Researcher: The target is a peptidase from Desulforhabdus amnigena: MSTFWSRSIFATMQGTIWLYFTADVEHPVVELLESRLAGFFPCTVRLGEQIGLPKNAFVPSRGQYRASLVLQRLRELGPSGDFRLAIIGADLFEAGLNFVFGQADVLHRCAVISLKRLHMEYPGRPLTRGVFCHRVLTEAVHEIGHLAGLGHCPDPTCVMHFSNSLIDTDRKGPGFCKNCRSLFYKP

The starting nanobody, numbered sequentially, is: QVQLQESGGGLVQAGGSLRLSCAAAGRTFSILAMGWFRQAPGKEREFVGTMRLGLGTTYYADSVKGRFIISRDNAKNTVYLQMNSLKPEDTAVYYCAALDVSSRNNREPNYWGQGTQVTVSS

Predicted complex (target, then binder):
Amino acid sequence: MSTFWSRSIFATMQGTIWLYFTADVEHPVVELLESRLAGFFPCTVRLGEQIGLPKNAFVPSRGQYRASLVLQRLRELGPSGDFRLAIIGADLFEAGLNFVFGQADVLHRCAVISLKRLHMEYPGRPLTRGVFCHRVLTEAVHEIGHLAGLGHCPDPTCVMHFSNSLIDTDRKGPGFCKNCRSLFYKP
Amino acid sequence: QVQLQESGGGLVQAGGSLRLSCAAAGRTFSILAMGWFRQAPGKEREFVGTMRLGLGTTYYADSVKGRFIISRDNAKNTVYLQMNSLKPEDTAVYYCAALDVSSRNNREPNYWGQGTQVTVSS
């Protein structure tokens, strides 16, 4: 049975990725993503205007925003046909999960990541600026990878691996494995 | 979970046209690609074409290139198969298929529709 795709994703993923930040996101994160995302995708990266989160997405009993409702608002931002990534300080969840680091809406070319849980430490992994930046880049590349047509990867060292915890995010990093990379580049 | 519902099948004369629809419901934001397969009586199911939803790119089997066109309506979460210059050998049950973020290898559909019959008379 033939697969759904047989061509390099980079041959067709062109245009602009617009970055949107909530007010509580610190400037070094803005600089990190503006400077580094273009190295992973054949896209121009540009800053959009500062955003607020929709009040109807907040669930008070959780202290979290529902990712699908945040995405619904985000699809209305920026030029039609471009990609949009929101970076927020607040915590995210989605149905069936206690939290998510991010989520993509592939059809509408938008995604969101939360920094909230990327600040956390666990035994043997102290938080440094380098660790935090590595986590932020990892989650951003992961969600944009979905917009480029990649699903989750079973290789725990691939950026497309699903993270249940920060340990998973730290293990995988922002790089694509050989298999996922081959879907970007035609041999 | 994603549910797929095909429609638009029927009887058509050779040389004619027909448009199939596949509506997606459920967790549609997680769908990466939607496409079409077909199965003629006594034959194996074969690939017809696919569209990557984020990028909008399409890919077709050689037997249908230039005659079949996949398009979409994002507002309705629907993918279409426009079938032109139909031949008797296009007679088959046509299945919608989808691939979502939970796919283990990014190569095989996770979800299938029930199928819609297309019959091309000579």

Modeller: Every structure and change in binding here is predicted rather than measured.

Researcher: The first mutant has L55F, A98P and R107H. In CDR2, Leu55 rests against target Met13, Phe83 and Ala148. In CDR3, Ala98 grazes target Phe4 and Arg107 contacts Thr3. What happens?

Modeller: This is expected to reduce affinity greatly. No reliable pose emerges. Proline may distort the base of CDR3, but the edits can't be separated.

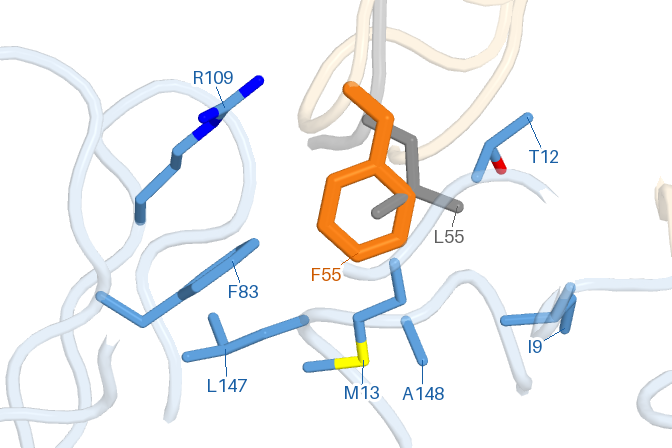
L55F overlaid on the starting pose near target Met13, Phe83 and Ala148, with the old side chain gray, the new orange and the target blue. The close-ups each come from a single predicted structure, whose polar contacts are dashed; some don't hold up in repeat predictions, and the text doesn't count them.

Researcher: What about L99Y, V101I and P109K in CDR3? Leu99 contacts target Trp5, Val101 meets His146 and hydrogen-bonds to His152, and Pro109 lies against Phe4.

Modeller: Expect much lower affinity, with the placement uncertain. Larger side chains may crowd the loop, and losing proline may loosen it.

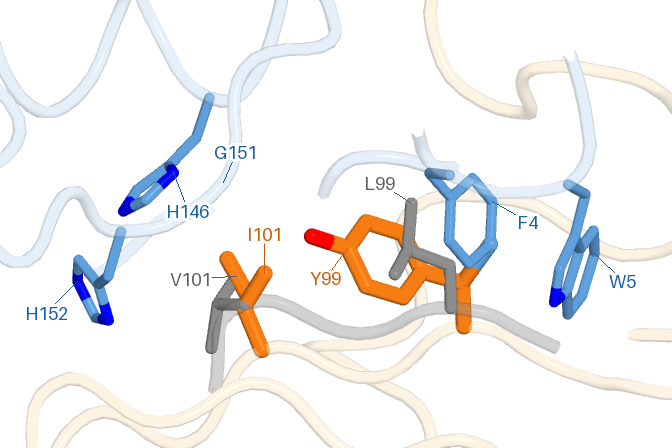
V101I and L99Y near target Trp5, His146 and His152.

Researcher: And R27F, L32M and A97F? In CDR1, Arg27 brushes target Glu94, while Leu32 contacts Trp5, Gly149 and Leu150. Ala97 touches target Phe4.

Modeller: They are expected to reduce affinity. Without a dependable pose, I can only suggest that phenylalanine is too bulky at 97.

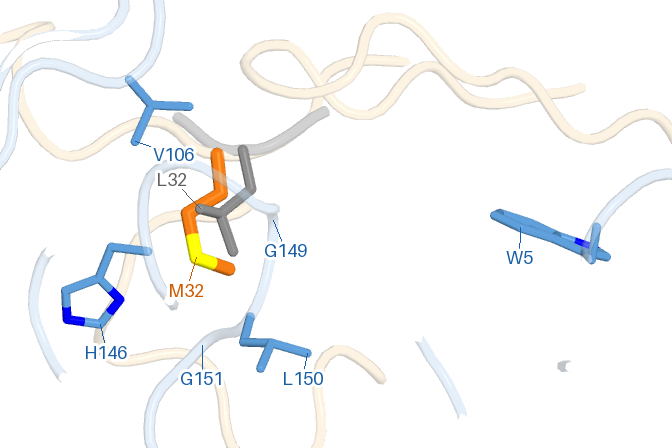
L32M near target Trp5, Gly149 and Leu150.

Researcher: Suppose L55F comes with S103G and N106G. In CDR3, Ser103 skims target His152, while Asn106 contacts Trp5 and Leu183 and hydrogen-bonds to Gly151.

Modeller: Predicted affinity stays about level, so the start remains the running best. Phe55 keeps leucine's packing and adds target Ala11 and Thr12, but loses a backbone hydrogen bond to Arg109. Both glycines make little contact. Gains and losses may cancel.

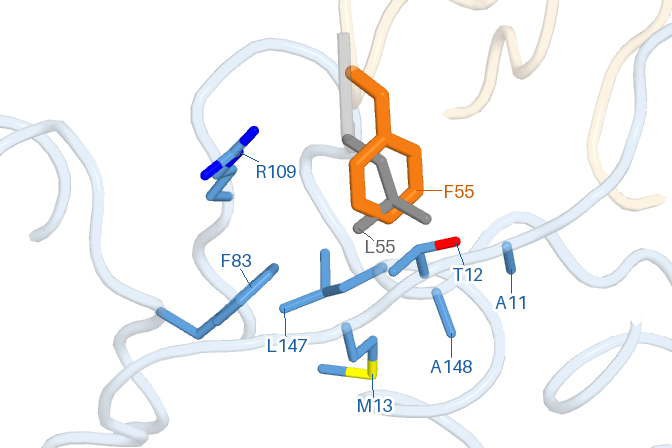
L55F among target Ala11, Thr12, Met13, Phe83 and Ala148.

Researcher: What of L99G and P109N, replacing residues that touch target Trp5 and Phe4, respectively?

Modeller: The pair is expected to reduce affinity, and no convincing complex forms. Both edits could make CDR3 more flexible and costlier to order.

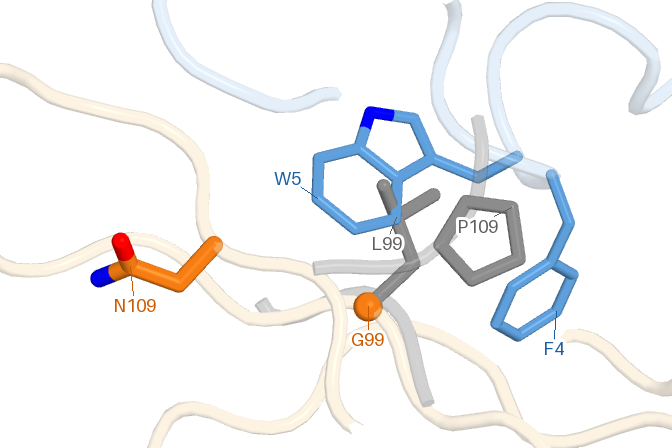
L99G and P109N beside target Phe4 and Trp5.

Researcher: How about L55V and A97S, at the contacts with target Met13, Phe83 and Ala148, and with Phe4?

Modeller: Affinity is expected to hold steady, and neither edit is kept. Val55 retains target Met13 and the bond to Arg109, while Ser97 has no lasting contact. A smaller branched hydrophobe seems tolerable at 55.

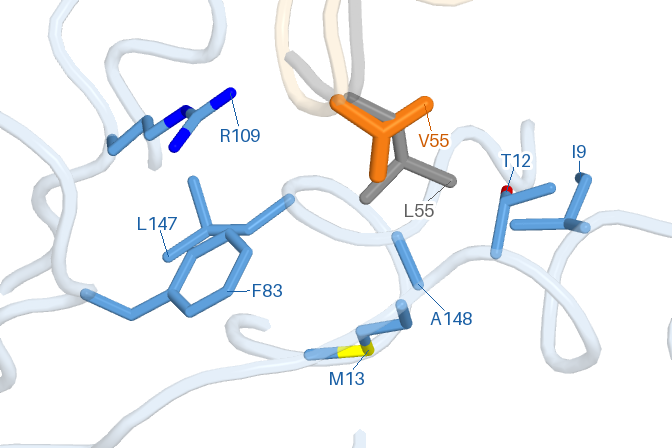
L55V near target Met13, Phe83 and Arg109.

Researcher: Consider L32E, G56P and Y59F. Leu32 sits against target Trp5, Gly149 and Leu150. In CDR2, Gly56 grazes target Arg109 and Tyr59 contacts Arg7.

Modeller: A steep reduction in affinity is expected, with no trustworthy pose. Glutamate could bury a charge against a nonpolar surface, and proline could strain the CDR2 turn.

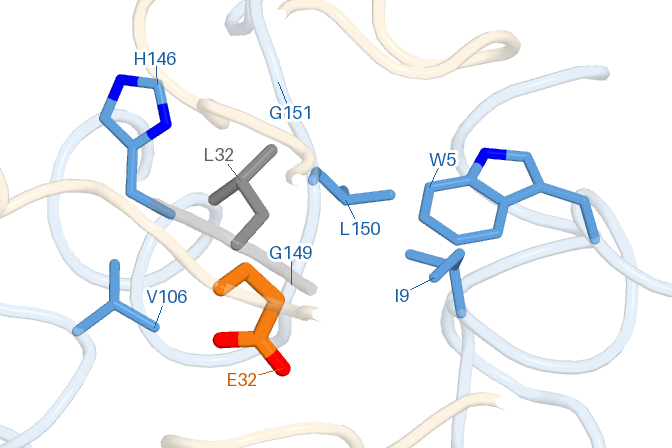
L32E near target Trp5, Val106 and Leu150.

Researcher: And G54S, L55R and Y59R? The Gly54 and Leu55 backbones hydrogen-bond to target Arg109, and Tyr59 leans on Arg7.

Modeller: These are expected to reduce affinity. The pose is unresolved, but adding positive charge near target arginines, partly at a hydrophobic patch, is plausibly unfavorable.

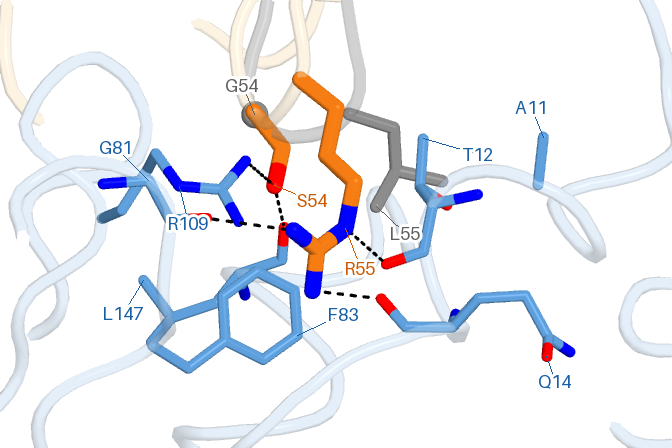
L55R and G54S near target Phe83 and Arg109.

Researcher: What about L32I, N106G and R107N? Leu32 and Asn106 both touch target Trp5, Asn106 also bonds to Gly151, and Arg107 meets Thr3.

Modeller: Together they are expected to enhance affinity, making this the running best. Ile32 contacts target Gly149, Asn107 reaches Arg7, and the Gly106 backbone hydrogen-bonds to Ser6 and His152. Glycine may let CDR3 settle closer, though the earlier mutant containing N106G showed no gain.

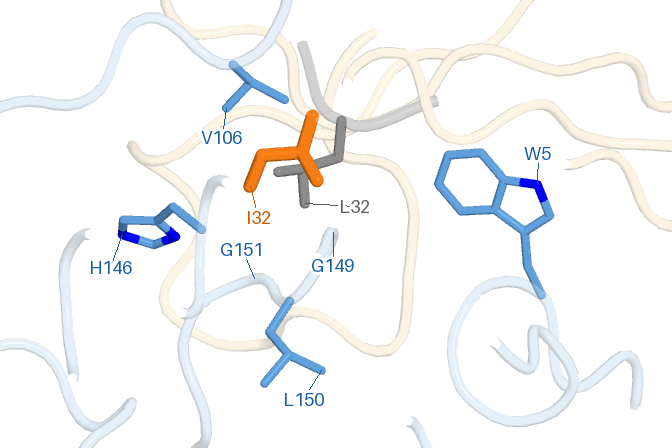
L32I near target Trp5, Gly149 and Leu150.

Researcher: On that design, what do G35P, G54I and R104I do? Gly35 in CDR1 brushes target Trp5, Gly54 bonds to Arg109, and Arg104 in CDR3 contacts Phe162.

Modeller: They are expected to reduce affinity sharply, leaving no credible pose. Either glycine may occupy a spot with little room or unusual backbone demands.

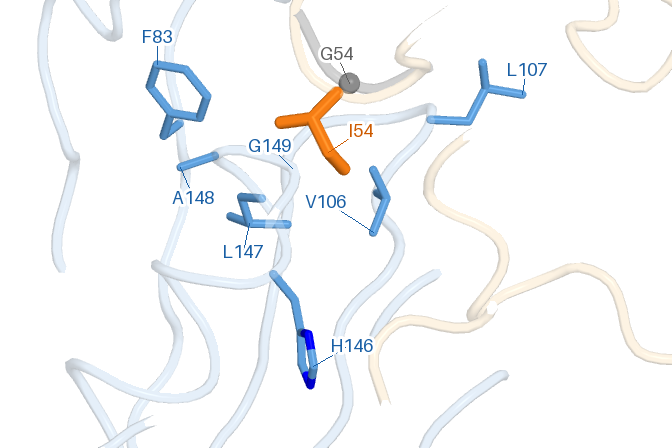
G54I overlaid on the running best's pose, near target Val106, Leu107 and Ala148.

Researcher: And the subtler I32V, G54A and G106S? Ile32 touches target Gly149, Gly54 bonds to Arg109, and Gly106 to Ser6 and His152.

Modeller: Lower affinity is expected. Val32 contacts more of the target, Ala54 adds Val106, and Ser106 keeps the His152 bond but loses Ser6. The contacts don't readily explain the decline.

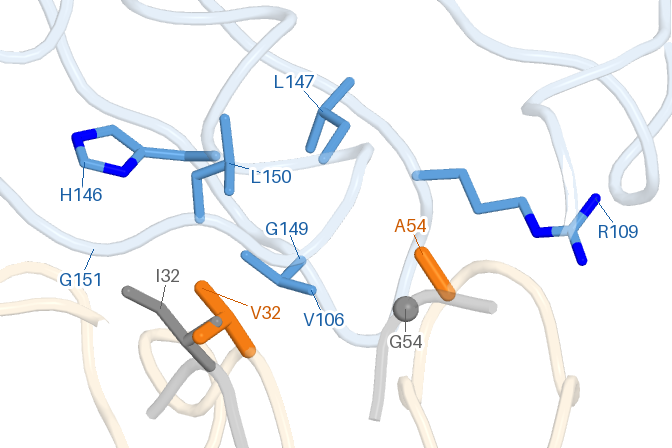
I32V and G54A near target Val106, Arg109 and Gly149.

Researcher: What about R52Y and Y59E in CDR2, where Arg52 contacts target Ile9 and Tyr59 contacts Ser8?

Modeller: That combination is expected to reduce affinity. Tyr52 finds target Trp5 and Phe10, but Glu59 makes only glancing contact. Binder Ser103 and Gly106 lose their bonds to target His152, suggesting that CDR3 is disturbed too.

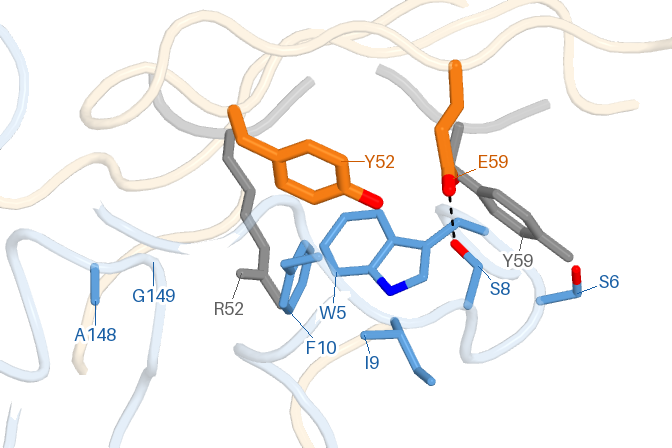
R52Y and Y59E near target Trp5, Ser8, Ile9 and Phe10.

Researcher: How do G35R, L55H and S103N fare? Gly35 grazes target Trp5, Leu55 contacts Phe83 and Ala148, and Ser103 hydrogen-bonds to His152.

Modeller: Predicted affinity falls a long way, and the binder has no settled placement. Arginine may not fit at 35, and histidine may be too polar for 55.

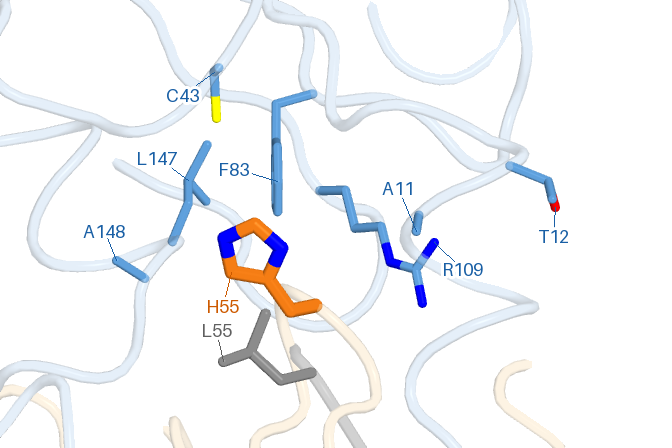
L55H near target Phe83 and Ala148.

Researcher: Suppose I32L and G106N restore starting residues, alongside N107P. Ile32 touches target Gly149, Gly106 bonds to Ser6 and His152, and Asn107 meets Arg7.

Modeller: This is expected to reduce affinity substantially. Leu32 packs more widely, but Asn106 and Pro107 merely brush target Trp5, and binder residues 103 and 106 lose their His152 bonds. CDR3 probably adopts a less suitable shape.

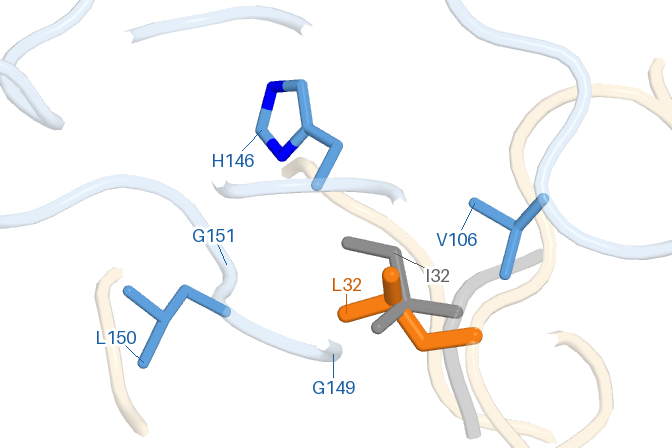
I32L near target Val106, His146, Gly149 and Leu150.

Researcher: What about F29L, T50W and L99A? Phe29 in CDR1 contacts target Ser68 and Gln103, Thr50 in CDR2 meets Trp5 and Ile9, and Leu99 touches Trp5.

Modeller: They are expected to enhance affinity greatly, and this becomes the running best. The pose shifts. Leu29 adds target Asp105, Trp50 lies against Trp5, and Ala99 has no steady contact. Binder Leu53 and Arg72 engage target Leu107, and Leu55 regains Met13. Shrinking 99 might make room for tryptophan, but no edit can be credited alone.

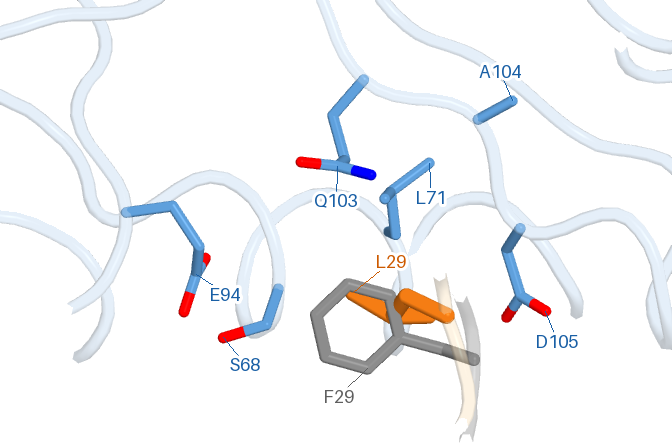
F29L near target Ser68, Gln103 and Asp105.

Researcher: From there, what of L55A and G106R? Leu55 contacts target Met13, Phe83 and Ala148, while Gly106 skims Gly149.

Modeller: Expect a large reduction in affinity, with no dependable pose. Alanine probably underfills the hydrophobic patch, and arginine may crowd CDR3.

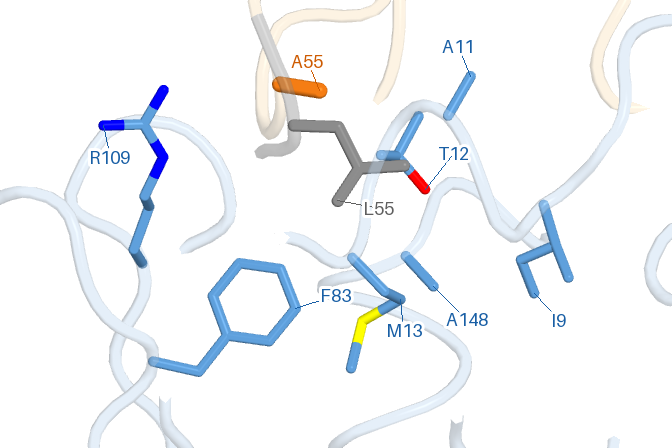
L55A near target Met13, Phe83 and Ala148.

Researcher: And N105L with N107I in CDR3? Asn105 contacts target Leu183, while Asn107 touches Trp5 and hydrogen-bonds to Ser6.

Modeller: The pair is expected to enhance affinity, and both are kept. Leu105 and Ile107 each contact target Ile9, with Ile107 also against Trp5. Binder Arg52 picks up target Leu183, and Tyr59 bonds to Ile9's backbone. Covering nonpolar side chains likely outweighs the lost Ser6 bond.

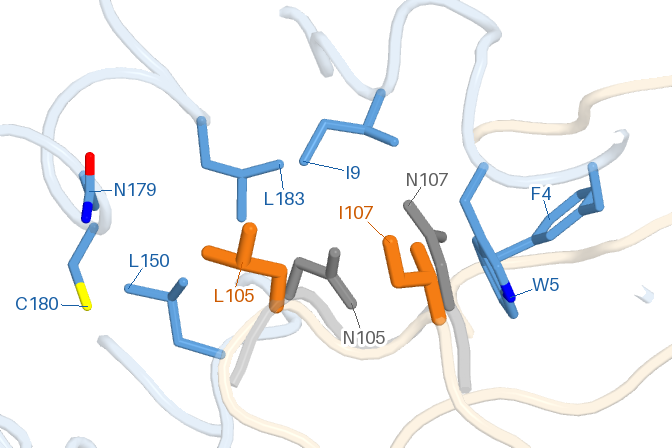
N107I and N105L near target Trp5, Ile9 and Leu183.

Researcher: Which design is best overall?

Modeller: That one, with a confidently modelled interface and far higher predicted affinity than the start. It carries F29L, L32I, T50W, L99A, N105L, N106G and R107I: QVQLQESGGGLVQAGGSLRLSCAAAGRTLSIIAMGWFRQAPGKEREFVGWMRLGLGTTYYADSVKGRFIISRDNAKNTVYLQMNSLKPEDTAVYYCAAADVSSRLGIEPNYWGQGTQVTVSS

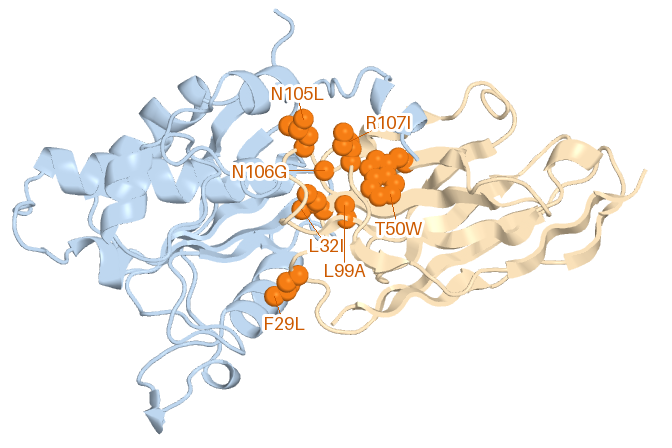
The final complex, with the target pale blue, the binder pale orange and changed side chains as orange spheres.

Researcher: What does this target want from a binder?

Modeller: The predictions favor hydrophobic side chains at several patches: binder Leu105 and Ile107 over target Ile9 and Trp5, Leu55 against Met13, Phe83 and Ala148, Leu29 beside Ser68 and Leu71, Ile32 on Val106, and Leu53 on Leu107. Position 55 also seems to tolerate valine or phenylalanine. Trp50 and Ala99 are favored as a set with Leu29.

Hydrogen bonds appear to align these patches. The backbone of binder Val101, Ser103 and Arg104 pairs with target Gly151 and His152, Gly54 bonds to Arg109, and Arg52 and Tyr59 reach the backbone around Ile9.

The predictions lean toward keeping glycine at binder 35, 54 and 106 and proline at 109. They discourage new prolines, charge at 32, and alanine or polar residues at 55, although each of these lessons comes from combined edits.